Client: The target is a DUF4248 domain-containing protein from Prevotella, with this sequence: MNDFEIRSYTKKDLALRYFPSATPHTAVNRLMSWICRCQPLTAALAKQGYRKTSKWFSAREVRLIVEYLGGP

The starting antibody Fv, numbered sequentially along its heavy (H:) and light (L:) chains, is: VH: QVQLVQSGAEVKKPGASVKVSCKASGYTFTKYPIHWVRQAPGQGLEWIGYIFPGDGETYYNQKFKNRVTMTRDTSTSTAYMELSRLRSEDTAVYYCARPGEDGYRLAIYLGIWGQGTTLTVSS VL: DIQMTQSPSSLSASVGDRVTITCKASQSLSLLGKNRLNWYQQKPGKAPKLLIYAASTLESGVPSRFSGSGSGTDFTLTISPVQAEDFATYYCQQMNFNSATFGAGTKLELK

A model of the two together, with the target as the first chain:
């Protein structure tokens, strides 16, 4: 029922869309784990200037995540 | 060359537990998740969950989360799935599988399958 | 949870026929123009074998007589012409890294 939009999200908000039944902390950890294990995605994010310390994903970064891991 | 070879058939009584093994060869075991899928006689395929062998992280289908435990031994490149409190409905062939190389950018299909392990649960 | 409805449950065909198997998802599998729908073949006593991923992309080594099409919620596997080795059960599947759902299967039998 929820339409997912490609836009910026906090890490928490995006992760909860992938893992709606998890706590925010668990959801973020799972999403980040899958991002880090997908080497082509990690490389693509680095080319966009992504830093692990950021609390946000830009719209371009969200598009990359969805392209490699699939949408929520 | 990439292979997943599973342990042999099991016969169990209701209430017991079973542990199925899946030995990987031909690739770096810690690089890919191992998924488990089962198929009851005459029925379709049902996804159980996965383990990531590098750190042992697991994710289970909610249907099974209270009865399934996935583990691995990186020294033998072997993944394990244990199902407890068995019922007759758990009679099925259990497969291990991992993603194929070609789908890495989407990471969303199972390209390499074990031969299956038949579990029979009967009173 | 996404349900996958596959039809028909079985069909009969002769070698040389064109057959079509359909799969319907309870919600759209489309995002950014990509559809997360796979097709597998399974012969009795054997593990499933991937035929098609991303709705229409043939896995390496799969003959071109297999094709996939569709988008959103409605997907089709076509086999043309059917060969003797194609009599098997076919499953559609949606999947991402934390979820997978298979259709109930379509058995293709020799007429």
């Amino acid at each position: 029922m929820n339409d997912f939009e490609i836009r910026s999200y906090t890490k928490k908000d995006l992760a909860l869309r992938y893992f709606p039944s998890a706590t925010p902390h668990t959801a973020v950890n799972r999403l980040m784990s899958w991002i880090c294990r997908c080497q082509p995605l990690t490389a693509a994010l680095a080319k966009q200037g992504y830093r692990k310390t950021s609390k946000w994903f830009s719209a371009r970064e969200v598009r990359l995540i969805v392209e490699y891991l699939g949408g929520p | 060359q990439v292979q997943l070879v599973q342990s042999g058939a099991e016969v169990k009584k209701p209430g017991a537990s079973v542990k199925v093994s899946c030995k990987a060869s031909g690739y770096t075991f810690t690089k890919y998740p191992i998924h488990w899928v089962r198929q009851a006689p005459g029925q379709g395929l049902e996804w159980i969950g996965y383990i990531f062998p590098g750190d042992g992280e697991t994710y289970y289908n909610q249907k099974f989360k209270n009865r399934v435990t996935m583990t691995r031994d990186t020294s033998t490149s072997t993944a394990y799935m244990e199902l407890s409190r068995l019922r007759s409905e758990d009679t099925a062939v259990y497969y291990c599988a991992r993603p194929g190389e070609d789908g890495y950018r989407l990471a969303i299909y199972l390209g390499i399958w074990g031969q299956g392990t038949t579990l029979t649960v009967s009173s | 949870d996404i349900q996958m409805t596959q039809s028909p449950s079985s069909l009969s065909a002769s070698v040389g026929d064109r057959v079509t198997i359909t799969c319907k998802a309870s919600q759209s599998l489309s995002l950014l123009g990509k559809n997360r729908l796979n097709w597998y073949q399974q012969k009795p006593g054997k593990a499933p074998k991937l035929l098609i991923y991303a709705a229409s992309t043939l896995e390496s080594g799969v003959p071109s007589r297999f094709s996939g099409s569709g988008s959103g919620t409605d997907f089709t596997l076509t086999i043309s012409p059917v060969q003797a080795e194609d009599f098997a059960t076919y499953y559609c599947q949606q999947m991402n890294f934390n979820s997978a759902t298979f259709g109930a299967g379509t058995k293709l039998e020799l007429k």

Consultant: Every structure here, and every gain, loss or lack of change, is a computed estimate rather than a measurement.

Client: The first variant is H:R105W/H:L106V. H:R105 rests against target Y68, their backbones hydrogen-bonded, while H:L106 grazes target E67 and Y68. Is the interaction likely to be reinforced?

Consultant: No, it is predicted to stay about as it is, so the parent sequence stands. H:W105 lies against target C38 and Y68 without the backbone bond, and H:V106 skims Y68. The added packing may offset the lost bond.

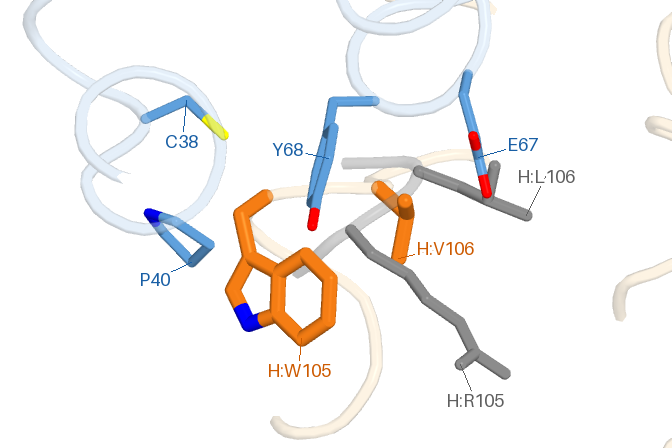
H:R105W/H:L106V near target C38, E67 and Y68, with old side chains gray, new ones orange and target residues blue. The close-ups each come from a single predicted structure, whose polar contacts are dashed; the text counts only contacts that most of the models share.

Client: L:F97 nestles among target Y18, F19, W34 and L69. With L:F97N, would you call the result a stronger or weaker binder?

Consultant: Weaker, as predicted, and the edit is dropped. No reliable pose emerges, but a small polar amide is probably a poor substitute for a ring among these hydrophobic side chains.

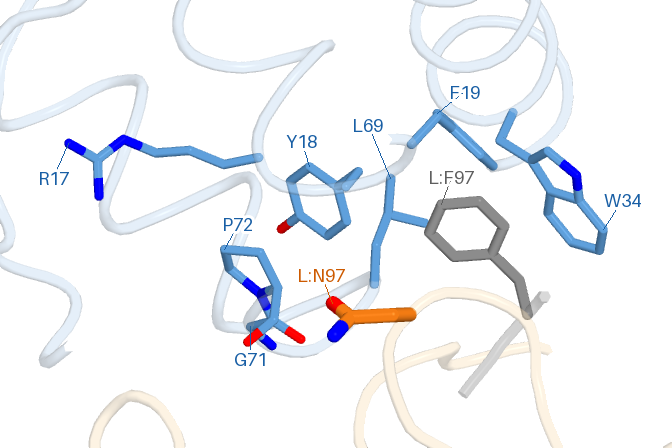
L:F97N overlaid on the parent's pose, near target Y18, F19, W34 and L69.

Client: H:Y50 presses against target W34 and hydrogen-bonds to it. With H:Y50I, is binding tightened or loosened?

Consultant: Loosened, by the look of the prediction, so tyrosine stays. The variant's placement is uncertain, though isoleucine lacks both the ring and the hydroxyl that plausibly suit tryptophan.

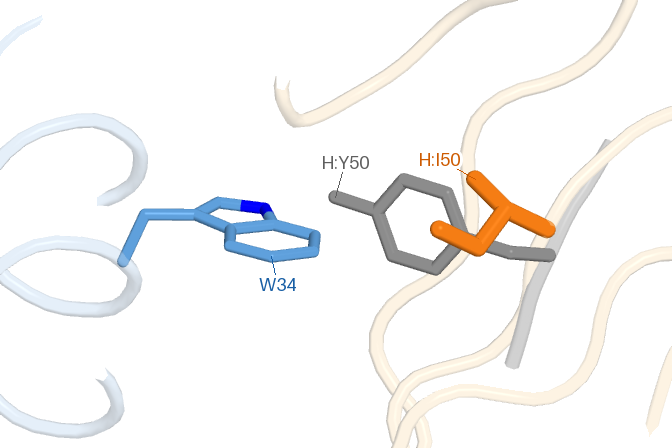
H:Y50I overlaid on the parent's pose, beside target W34.

Client: In H:E57Q/L:F97Y, the original glutamate hydrogen-bonds to target S33 and lies against R37 in a salt bridge, while the phenylalanine occupies its hydrophobic patch. Is the interaction likely to be reinforced?

Consultant: No, it is expected to be undermined, and neither edit is kept. There is no dependable pose to inspect. Removing the charge or adding a hydroxyl to the patch could be responsible, but the effects cannot be separated.

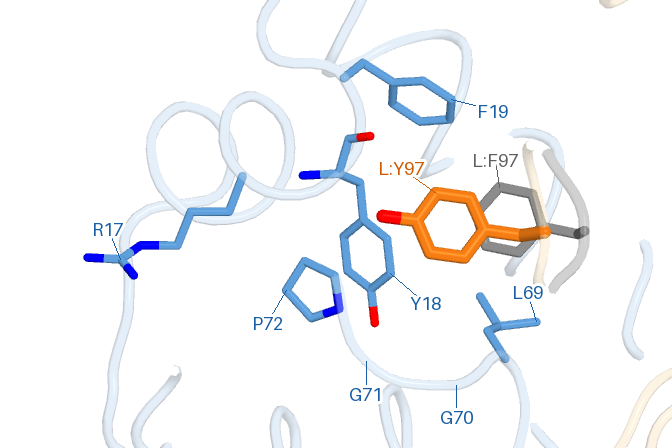
L:F97Y overlaid on the parent's pose, near target Y18, F19 and L69.

Client: What about H:K31D/H:E57Y? H:K31 has no lasting target contact, and H:E57 still holds target S33 and R37. Stronger or weaker?

Consultant: Stronger in the prediction, and this becomes the parent sequence. The pose shifts: H:D31 forms a salt bridge with target R37, and H:Y57 settles against target F19 and R30. H:L106 reaches target W34, while L:N96 and the L:F97 backbone engage target G71. Losses include the H:Y50 hydrogen bond and the salt bridge from H:D55 to R37. The pair may work by giving R37 a new acidic partner while adding aromatic packing.

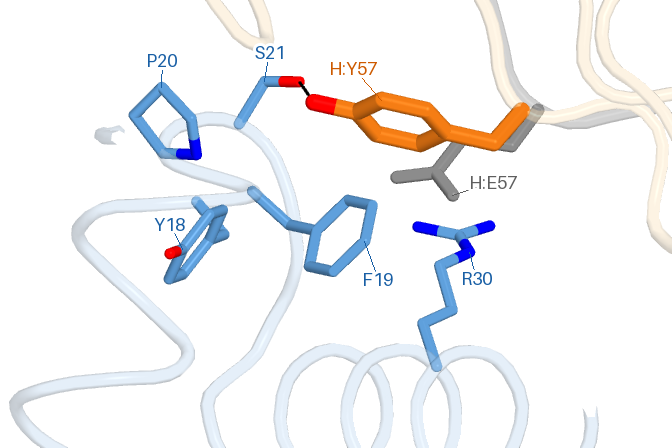
H:E57Y near target F19 and R30, with the old binder overlaid on the new pose.

Client: With H:D31Q/L:L31I, is binding tightened or loosened? H:D31 makes that salt bridge, and L:L31 touches target I6 and V66.

Consultant: Seemingly neither, as modelled, so the parent sequence is unchanged. H:Q31 only brushes target R37, and L:I31 keeps V66 alone. L:R36 gains hydrogen bonds to the target backbone at V66 and E67, which may compensate.

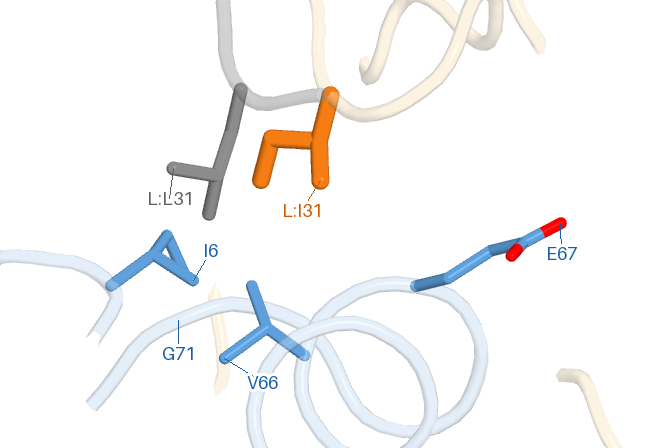
L:L31I near target I6, V66 and E67.

Client: L:N98 hydrogen-bonds to the backbone of target Y18. Is L:N98H likely to reinforce the interaction?

Consultant: Yes, the predicted gain is large, and the edit joins the parent sequence. The histidine itself hardly meets Y18, so its own contacts do not explain this. The benefit may be indirect: H:T30 and H:D55 gain hydrogen bonds to target R37 and W34 respectively, and H:R105 forms a salt bridge with target E67.

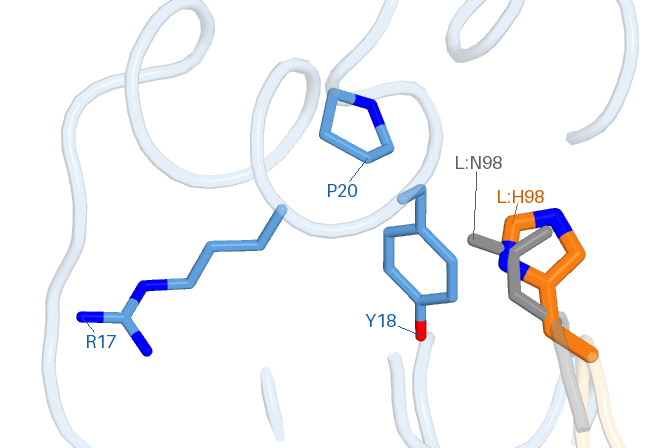
L:N98H near target R17, Y18 and P20.

Client: Consider H:T30E/L:L32V. H:T30 has that bond to target R37, and L:L32 sits against target I6, R63, V66 and E67. Would you call the result stronger or weaker?

Consultant: Stronger, by the computed estimate, and both edits carry forward. H:E30 only grazes R37, L:V32 keeps I6, R63 and V66, and the H:R105 salt bridge disappears. The contacts offer no clear explanation, although extra negative charge near R37 might help.

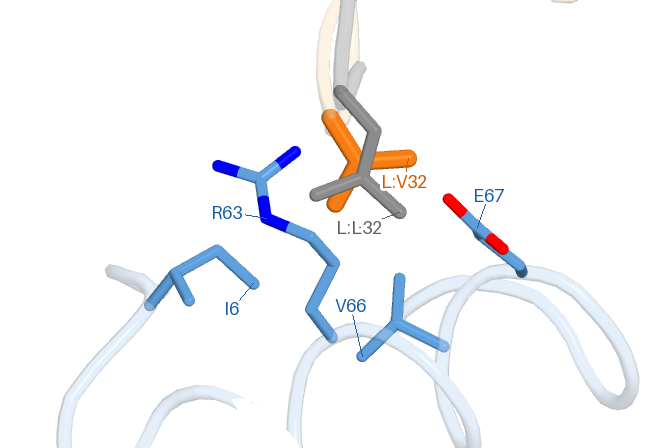
L:L32V near target I6, R63, V66 and E67.

Client: H:D31 pairs with target R37, and H:Y57 now covers target F19, R30 and W34. Does H:D31T/H:Y57A tighten or loosen binding?

Consultant: It is predicted to loosen it greatly, so the parent sequence stays. H:T31 has no stable contact, and H:A57 reaches only R30, though H:Y59 picks up target Y18 and F19. Losing the salt bridge was tolerated earlier, which suggests the missing ring matters, but neither edit is tested alone.

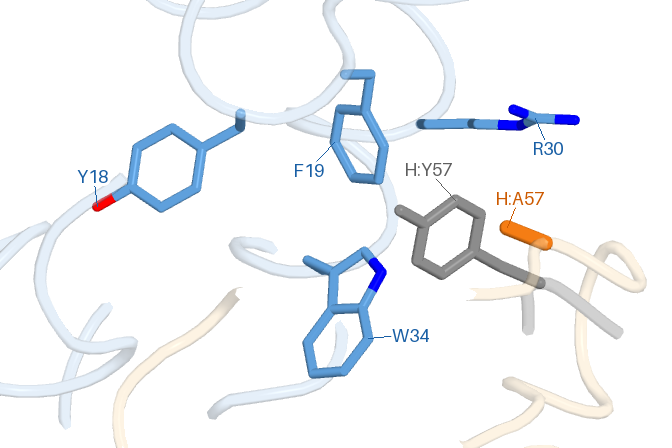
H:Y57A near target F19, R30 and W34.

Client: Both residues changed in H:Y50H/H:F52L lean on target W34, and H:F52 also meets target R37. Is the interaction likely to be reinforced?

Consultant: No, it is modelled as severely undermined, and the pair is discarded. H:H50 makes no steady contact, while H:L52 touches target F19 and W34 but leaves R37. H:Y57 and L:F97 also lose W34, so the smaller side chains may disrupt the aromatic cluster around it.

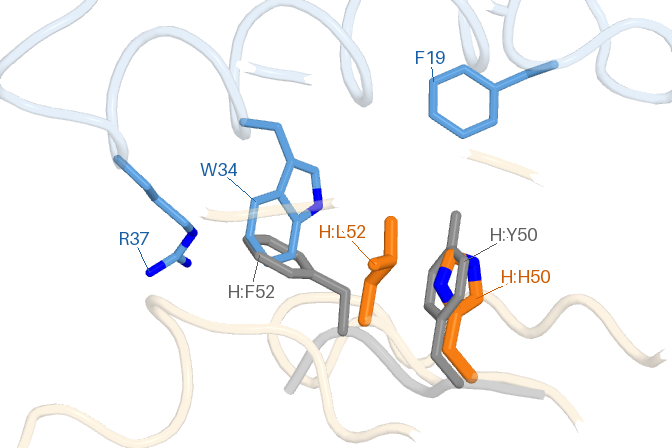
H:Y50H/H:F52L near target F19, W34 and R37.

Client: For H:Y50V/L:N96Y, H:Y50 starts against target W34, and L:N96 against target G71, hydrogen-bonded to its backbone. A stronger or weaker binder?

Consultant: Much weaker, the prediction says, so neither is adopted. H:V50 loses steady contact with the target, and L:Y96 trades G71 for target M1. Valine is probably too short to reach W34, and tyrosine may be too bulky to replace the amide at G71.

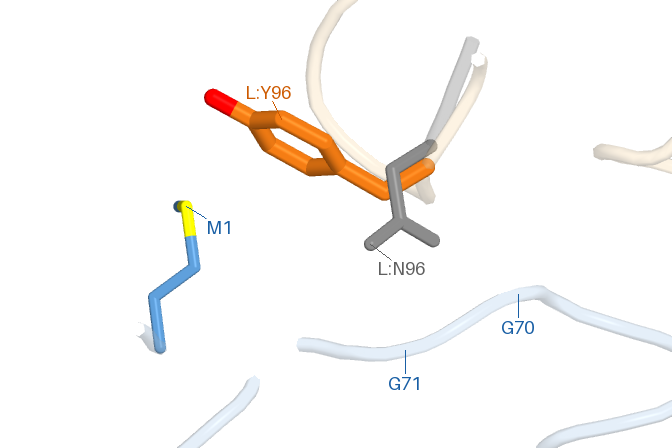
L:N96Y near target M1, G70 and G71.

Client: H:Y57 spans target F19, R30 and W34, while L:V32 contacts target I6, R63 and V66. With H:Y57V/L:V32R, is binding tightened or loosened?

Consultant: Sharply loosened, by the look of the model, and the parent sequence is retained. No trustworthy pose results. Valine may cover too little of the tyrosine's site, and arginine would bring a positive charge to a largely hydrophobic spot beside R63.

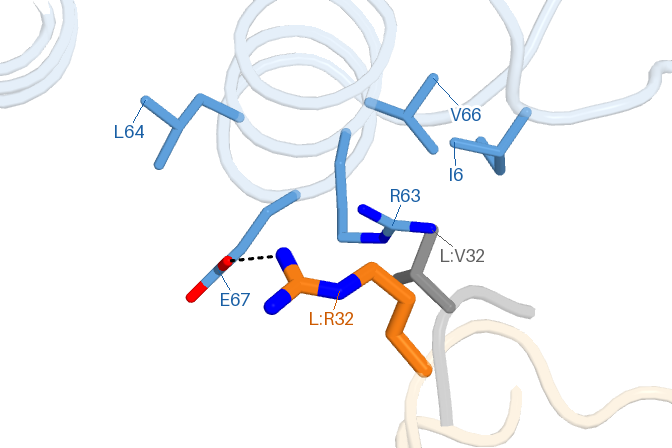
L:V32R near target I6, R63 and V66.

Client: Is H:D31E/H:R105Q likely to reinforce the interaction? H:D31 has its salt bridge to target R37, and H:R105 now just brushes target Y68.

Consultant: No, it is expected to undermine it, so both edits are left out. H:Q105 lies against target E67 and Y68, but H:E31 scarcely reaches R37. The longer acid may fit that site poorly, though its share of the loss is uncertain.

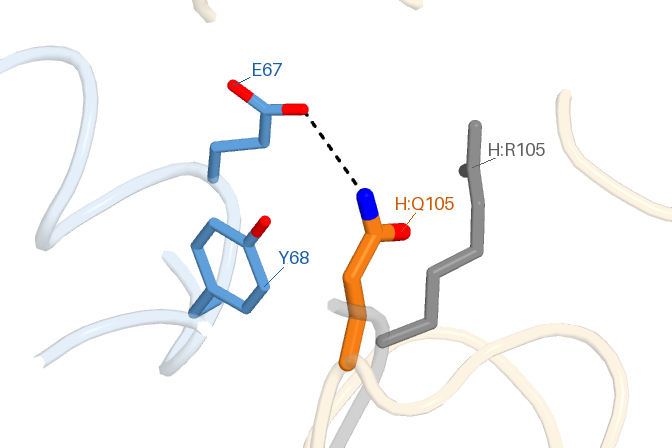
H:R105Q near target E67 and Y68.

Client: L:F97 still sits among target Y18, F19, W34 and L69. Would L:F97S make a stronger or weaker binder?

Consultant: Weaker, as computed, so phenylalanine remains. Serine touches target Y18 and G70 and hydrogen-bonds to the G71 backbone, while L:N96 loses its hold on G71. The new polar contacts apparently cannot replace the ring's packing against F19, W34 and L69.

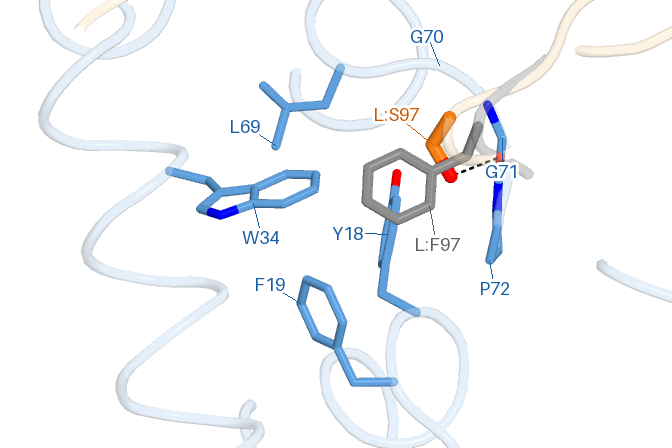
L:F97S near target Y18, F19, W34, L69 and G71.

Client: And with H:R105S, where the arginine only skims target Y68, is binding tightened or loosened?

Consultant: Seemingly neither, going by the prediction, and the parent sequence holds. Serine hydrogen-bonds to the Y68 backbone, H:L106 meets target L69, and L:K34 forms a salt bridge with target E67. These bring no clear gain, and the arginine side chain appears dispensable.

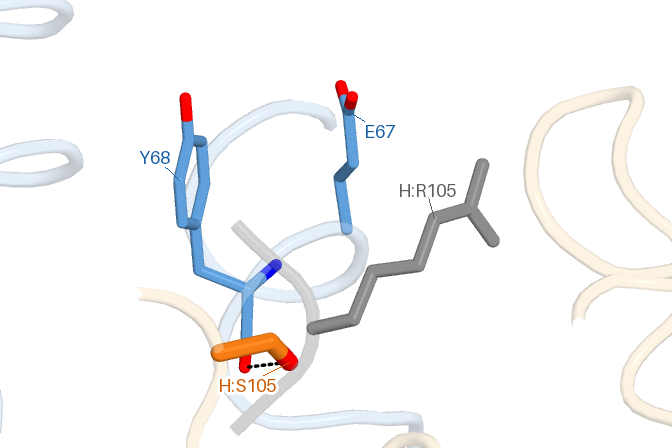
H:R105S near target E67 and Y68.

Client: Which design comes out best overall?

Consultant: The one carrying H:T30E/H:K31D/H:E57Y/L:L32V/L:N98H, which is predicted to bind far better than the start and has a confidently modelled interface: VH: QVQLVQSGAEVKKPGASVKVSCKASGYTFEDYPIHWVRQAPGQGLEWIGYIFPGDGYTYYNQKFKNRVTMTRDTSTSTAYMELSRLRSEDTAVYYCARPGEDGYRLAIYLGIWGQGTTLTVSS VL: DIQMTQSPSSLSASVGDRVTITCKASQSLSLVGKNRLNWYQQKPGKAPKLLIYAASTLESGVPSRFSGSGSGTDFTLTISPVQAEDFATYYCQQMNFHSATFGAGTKLELK

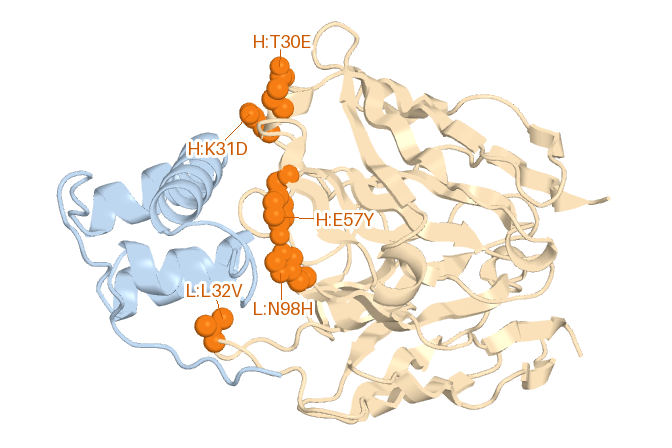
The final complex, with the target pale blue, the binder pale orange and side chains that differ from the start as orange spheres.

Client: So what does this target want from a binder?

Consultant: The predictions favor aromatic side chains around target W34 and F19, supplied by H:Y50, H:F52, H:Y57 and L:F97. The evidence is most direct for H:Y50 and L:F97, where single edits lower predicted binding.

Around that core, they favor acids facing the target's arginines, H:D31 with R37 and H:D55 with R30, although the first bridge can be lost in one variant without clear cost. Aliphatic L:L31 and L:V32 suit the patch around target V66, and the small amide of L:N96 suits the G71 backbone. H:Y104 and H:A107 add packing against target Y68 and L69. L:N98H gives the only gain traceable to one edit, apparently an indirect one, while H:R105 tolerates quite different side chains.

The predictions argue against shrinking the core aromatics or making L:F97 polar. More tentatively, since these come from paired edits, they also disfavor arginine in place of L:V32, a bulky ring in place of L:N96 and a longer acid in place of H:D31.